# Antibody substitutions against a Sel1 repeat protein

A helical tyrosine near the target's C-terminus lay against several side chains of the starting antibody Fv. The target was an alphaproteobacterial Sel1 repeat family protein, possibly one domain of it. Every structure and binding outcome here was computed, not measured.

Target sequence: MMTRFFLIFSMIATLFAATANADNAKGEEAYANGDYALALKEFSAAAEKGDMNAQYNLGVMYEHGNGVEQSDKKAAEWYQKAADNGHPEAPMALQLLYEYF

Starting heavy and light variable domains: VH: QVQLQQSGAELVKPGASVKLSCKASGYTKDDYYMHWVKQRPGQGLEWIGEIDTEDGETNYNQIFEGKATLTVDKSSTTAYLQLSSLTSEDSAVYYCARSFEPLAPMNYWGQGTSVTVSS VL: DIVMTQSPSSLTVTAGEKVTMTCKSSQSLRKEGAKLEYLTWYQQIPGQPPKLLIYWASYQYSGVPDRFTGSGSGTDFTLTISSVQAEDLAVYYCQNLLDYPLTFGVGTKLELK

Numbering runs sequentially along each chain. Antibody residues are marked heavy or light, and each trial was compared with the parent sequence, the best design up to that point.

## Heavy Phe100Asn and light Leu36Val

Heavy Phe100, in CDR-H3, rested against target Asp72, Lys73, Ala76, Leu97, Tyr98 and Phe101. Light Leu36, in CDR-L1, only grazed the target. Under these substitutions, predicted affinity fell sharply. No reliable complex emerged, perhaps because small, polar asparagine suited the largely nonpolar patch poorly.

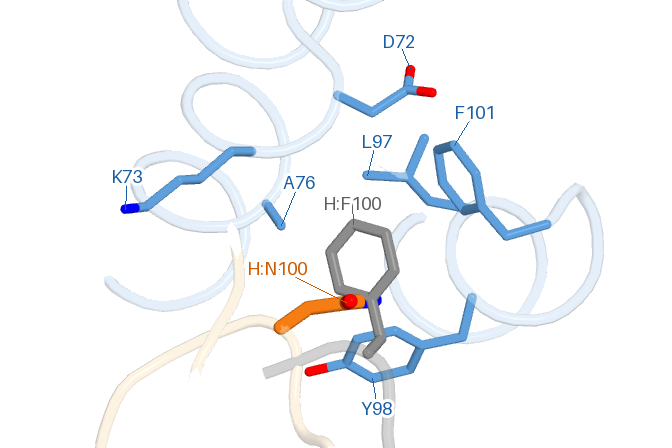
Heavy Phe100Asn near target Ala76, Leu97 and Tyr98, with the old side chain gray, the new one orange and target residues blue. In every panel, a dashed line is a polar contact in that particular model; a bond that most other predictions lack is treated as absent in the text.

## Heavy Phe100Val and heavy Pro105Ile

This trial changed the same phenylalanine along with heavy Pro105, which leaned on target Tyr98 from CDR-H3. The pair likely made a far looser binder. Its placement was uncertain. Valine may have been too short, or branched isoleucine may have distorted the loop.

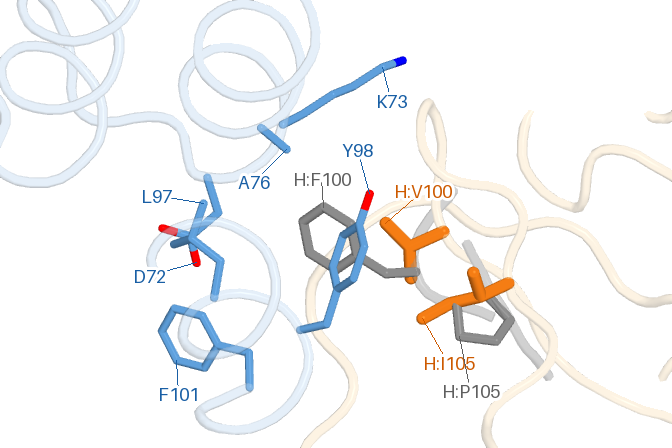
Heavy Phe100Val and Pro105Ile with target Ala76, Leu97 and Tyr98.

## Light Trp56Leu and light Tyr61Phe

In CDR-L2, light Trp56 covered target Pro91, Leu94, Gln95 and Tyr98, while light Tyr61 touched target Glu99. The variant ranked below the parent sequence for predicted binding. Light Phe61 met target Tyr98 and Glu99, but light Leu56 made no lasting contact, suggesting that tryptophan's broad ring was missed.

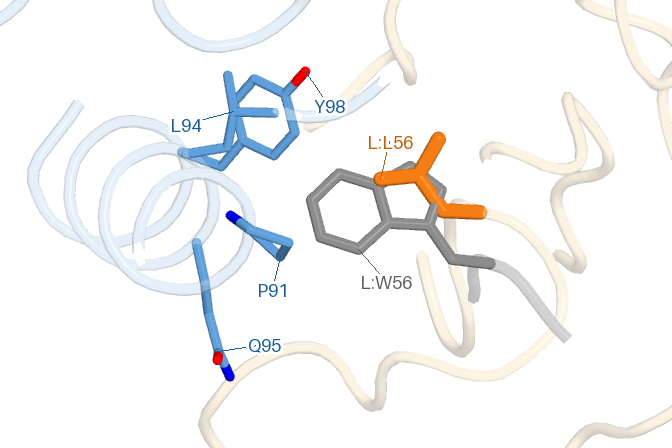
Light Trp56Leu with target Pro91, Leu94, Gln95 and Tyr98.

## Heavy Lys29Phe and heavy Phe100Leu

Heavy Lys29, in CDR-H1, hydrogen-bonded to target Gln70, and heavy Phe100 still occupied its patch. With both replaced, the antibody was expected to bind more tightly, and this became the parent sequence.

Heavy Phe29 had no stable contact, while heavy Leu100 kept all the phenylalanine's partners except target Phe101. Heavy Asp31 gained hydrogen bonds to target Ser71 and the Asp72 backbone, and heavy Asp30 no longer sat close to the like-charged target Asp72. A better-seated CDR-H1 may have helped, though neither substitution was tested alone.

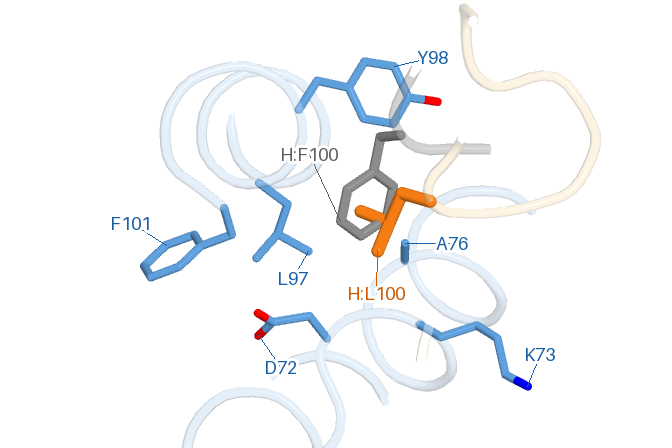
Heavy Phe100Leu with target Asp72, Lys73, Ala76, Leu97, Tyr98 and Phe101.

## Heavy Ala104Leu and heavy Pro105Gly

Both CDR-H3 residues lay against target Tyr98. The computed verdict was a probable improvement, and both substitutions were carried forward. Heavy Leu104 reached target Leu94 as well as Tyr98, and the heavy Gly105 backbone hydrogen-bonded to that tyrosine. The longer side chain plausibly buried more nonpolar surface while glycine let the loop settle.

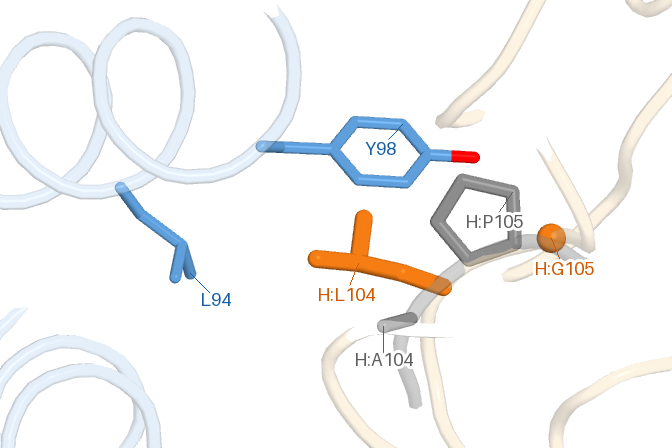
Heavy Ala104Leu and Pro105Gly with target Leu94 and Tyr98.

## Heavy Asp31Tyr and heavy Tyr32Phe

Heavy Asp31 hydrogen-bonded to target Ser71 and the backbone of Asp72 and Lys73, while heavy Tyr32 bonded to target Asp72. Modelled affinity dropped steeply under this pair. Heavy Tyr31 bonded to target Gln70 and touched Asp72, and heavy Phe32 shifted to target Phe101. Losing the original polar network probably outweighed these contacts.

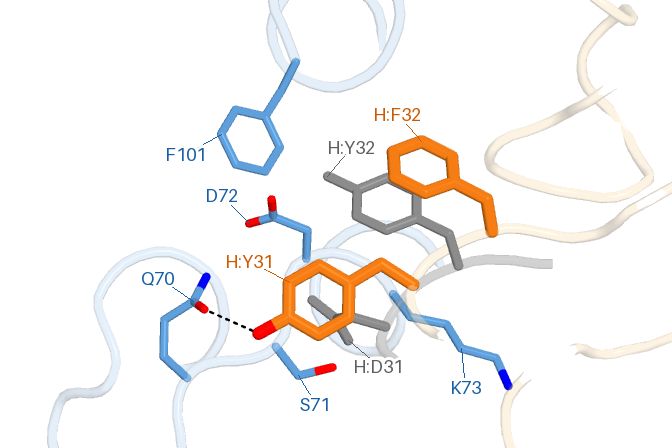
Heavy Asp31Tyr and Tyr32Phe with target Gln70, Ser71, Asp72, Lys73 and Phe101.

## Heavy Glu101Gln and heavy Gly105Pro

Heavy Glu101, in CDR-H3, touched target Gln80, and heavy Gly105 bonded to target Tyr98. The substitutions likely loosened binding. Heavy Gln101 bonded to the target Lys73 backbone and met Ala76 and Glu77, while proline kept the bond to target Tyr98. These contacts did not explain the decline, although heavy Asp31 lost part of its hold.

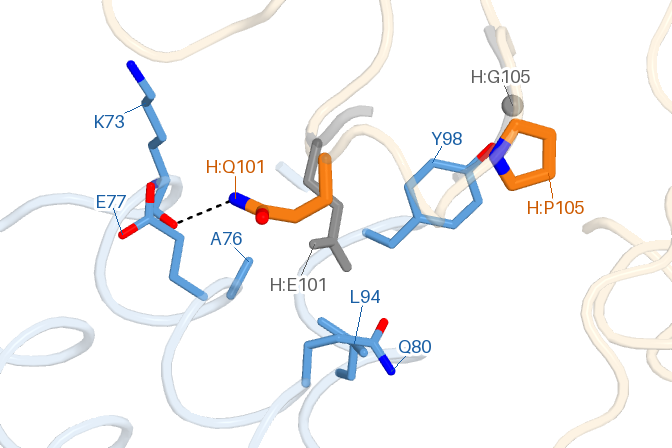
Heavy Glu101Gln and Gly105Pro with target Lys73, Ala76, Glu77, Gln80 and Tyr98.

## Heavy Leu104Arg and heavy Asn107Asp

Heavy Leu104 contacted target Leu94 and Tyr98, and heavy Asn107, also in CDR-H3, hydrogen-bonded to the target Tyr98 backbone. Against the parent sequence, the variant ranked far lower for predicted binding. It had no dependable docked structure. Arginine may have brought charge into a nonpolar contact, and aspartate lacks asparagine's hydrogen-bond donor.

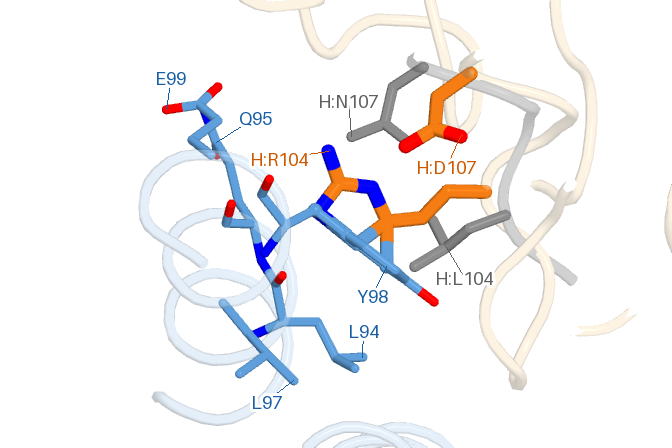
Heavy Leu104Arg and Asn107Asp with target Leu94, Tyr98 and Glu99.

## Heavy Tyr33Arg and heavy Arg98Leu

Heavy Tyr33, in CDR-H1, lay against target Lys73, and heavy Arg98, at the base of CDR-H3, bonded to the target Phe101 backbone. With both changed, the antibody was predicted to bind much more loosely. The complex could not be modelled confidently. Repulsion between the new arginine and target Lys73 was one possible cause, and the loss of heavy Arg98 another.

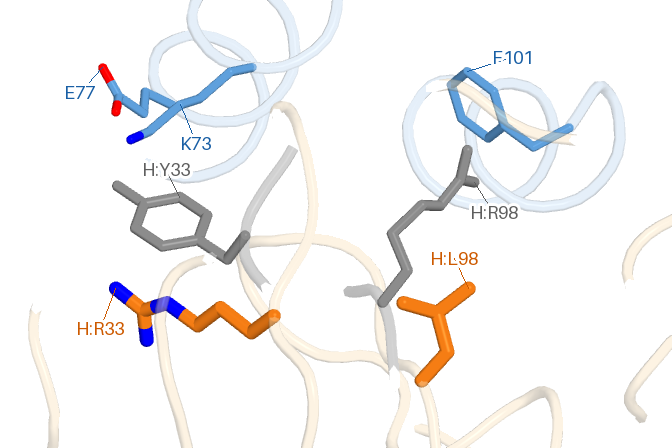
Heavy Tyr33Arg and Arg98Leu with target Lys73, Glu77 and Phe101.

## Heavy Leu100Phe and heavy Leu104Ile

Heavy Leu100 touched target Asp72, Ala76, Leu97 and Tyr98, and heavy Leu104 touched target Leu94 and Tyr98. The calculation indicated a much worse binder, with no trustworthy binding geometry. Phenylalanine had fitted the starting design, so either the altered loop no longer accommodated it or isoleucine's branching near the backbone interfered.

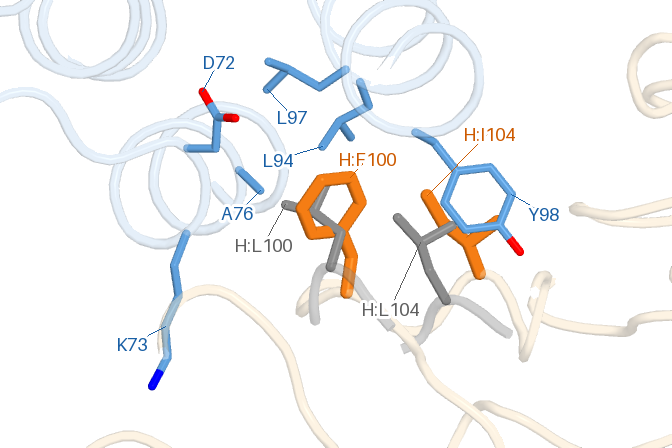
Heavy Leu100Phe and Leu104Ile with target Ala76, Leu94, Leu97 and Tyr98.

## Heavy Tyr32Asp and light Tyr55His

Heavy Tyr32 bonded to target Asp72. Light Tyr55, a framework residue, bonded to target Gln95 and Glu99 and touched Tyr98. Predicted affinity went down. Heavy Asp32 moved to target Phe101, possibly repelled by Asp72. Light His55 kept only the target Tyr98 contact, apparently too short for the former hydrogen bonds.

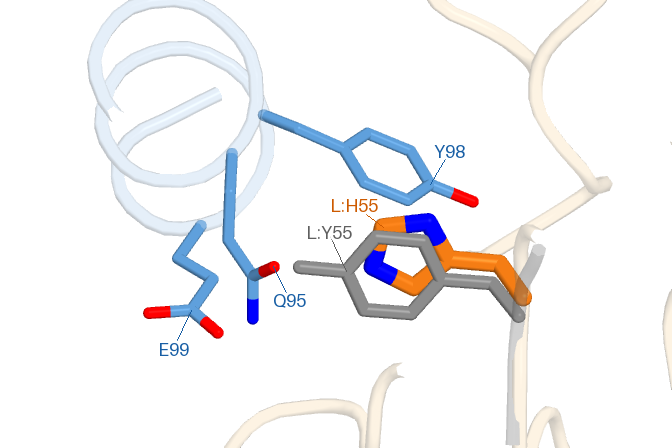
Light Tyr55His with target Gln95, Tyr98 and Glu99.

## Heavy Glu101Leu and light Ala34Gly

Heavy Glu101 rested on target Gln80, and light Ala34, in CDR-L1, on target Asp84. Together the substitutions likely made a tighter binder, which became the parent sequence.

Heavy Leu101 spread across target Ala76, Glu77 and Gln80, light Gly34 made no persistent contact, and light Ser62 gained a hydrogen bond to target Glu99. Leucine plausibly offered nonpolar packing without a negative charge near target Glu77. Charge removal alone seemed an incomplete explanation, since the glutamine variant had fared worse, albeit alongside heavy Gly105Pro.

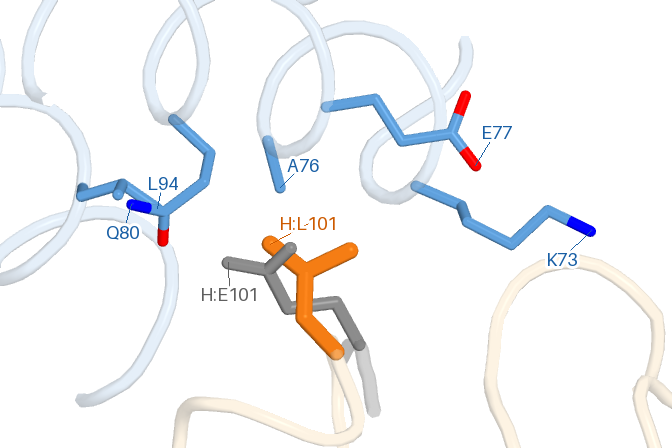
Heavy Glu101Leu with target Ala76, Glu77 and Gln80.

## Heavy Leu104Met and heavy Gly105Val

Heavy Leu104 spanned target Leu94 and Tyr98, beside the backbone hydrogen bond from heavy Gly105. This variant ranked far below the parent sequence in modelled binding. Both new residues touched only target Tyr98, that bond disappeared, and heavy Asp31 lost contacts. Valine, like isoleucine earlier, may have forced an unsuitable loop shape.

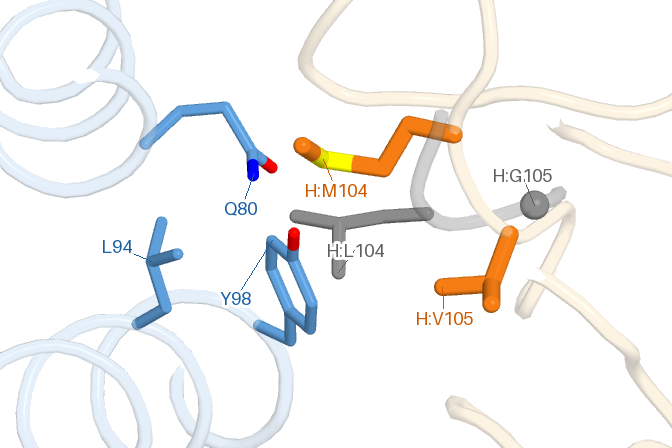
Heavy Leu104Met and Gly105Val with target Gln80, Leu94 and Tyr98.

## Light Trp56Phe and light Tyr59Leu

Light Trp56 covered target Pro91 and Leu94, while light Tyr59, also in CDR-L2, brushed target Gln95. Once both were replaced, binding was expected to be much looser. Light Leu59 settled against target Gln95, but light Phe56 retained only target Leu94, and heavy Asp31 lost contacts. A smaller side chain again seemed unable to cover tryptophan's footprint.

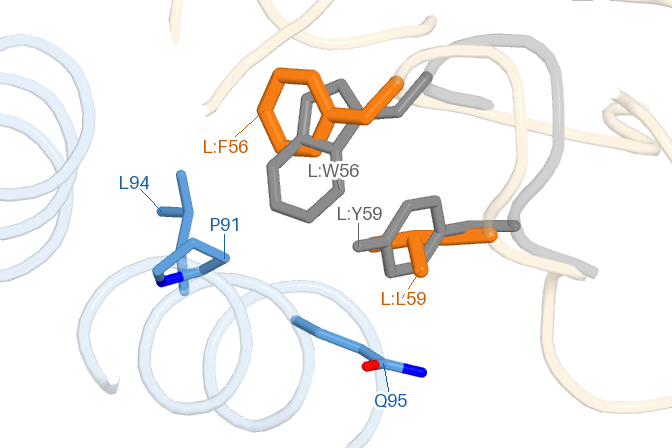
Light Trp56Phe and Tyr59Leu with target Pro91, Leu94 and Gln95.

## Heavy Asn107Trp and light Gln60Tyr

Heavy Asn107 bonded to the target Tyr98 backbone, and light Gln60, in CDR-L2, scarcely reached target Glu99. The prediction was a far poorer binder. Heavy Trp107 met target Gln95, Tyr98 and Glu99 without that bond, and the light Tyr60 backbone bonded to target Gln95. Heavy Asp31 lost its hold on target Ser71, suggesting that added bulk displaced the antibody.

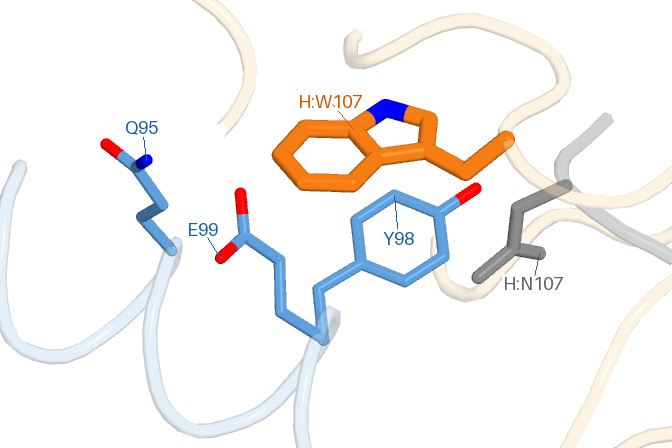
Heavy Asn107Trp with target Gln95, Tyr98 and Glu99.

## The resulting design

The best design carried heavy Lys29Phe, Phe100Leu, Glu101Leu, Ala104Leu and Pro105Gly, plus light Ala34Gly. It ranked far above the start for predicted binding, with a confidently modelled interface.

Final sequence: VH: QVQLQQSGAELVKPGASVKLSCKASGYTFDDYYMHWVKQRPGQGLEWIGEIDTEDGETNYNQIFEGKATLTVDKSSTTAYLQLSSLTSEDSAVYYCARSLLPLLGMNYWGQGTSVTVSS VL: DIVMTQSPSSLTVTAGEKVTMTCKSSQSLRKEGGKLEYLTWYQQIPGQPPKLLIYWASYQYSGVPDRFTGSGSGTDFTLTISSVQAEDLAVYYCQNLLDYPLTFGVGTKLELK

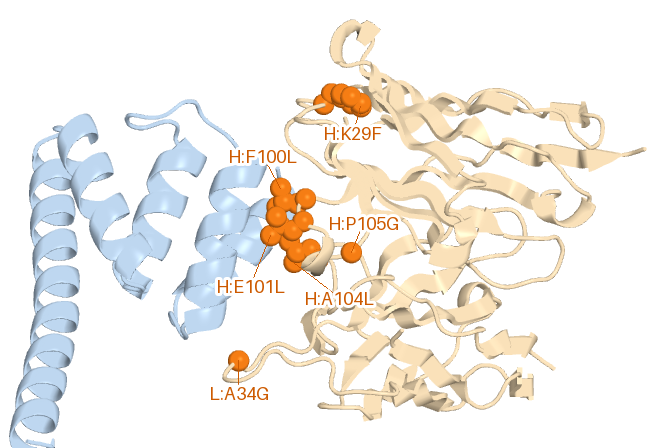
The final complex, with the target pale blue, the antibody pale orange and side chains differing from the start as orange spheres.

## What the predictions favored

Substitutions came in pairs, so individual preferences remained inferences. The predictions favored leucines at heavy 100, 101 and 104, covering target Ala76, Leu94, Leu97 and Tyr98. Glycine at heavy 105 and asparagine at heavy 107 added hydrogen bonds to target Tyr98, and tryptophan at light 56 spanned target Pro91 and Leu94.

Around this core, they favored polar partners: heavy Asp31 and Tyr32 for target Ser71 to Lys73, and light Tyr55 for target Gln95 and Glu99. The final model also paired heavy Asp52 and Glu54 with target Lys73, and light Lys31 and Tyr38 with target Asp84, though these were never varied.

The predictions argued against asparagine or valine at heavy 100, arginine, isoleucine or methionine at heavy 104, valine or isoleucine at heavy 105, and smaller residues at light 56. They also disfavored trading established hydrogen bonds for aromatic bulk, or placing like charges beside target Asp72 and Lys73 at heavy 32 and 33.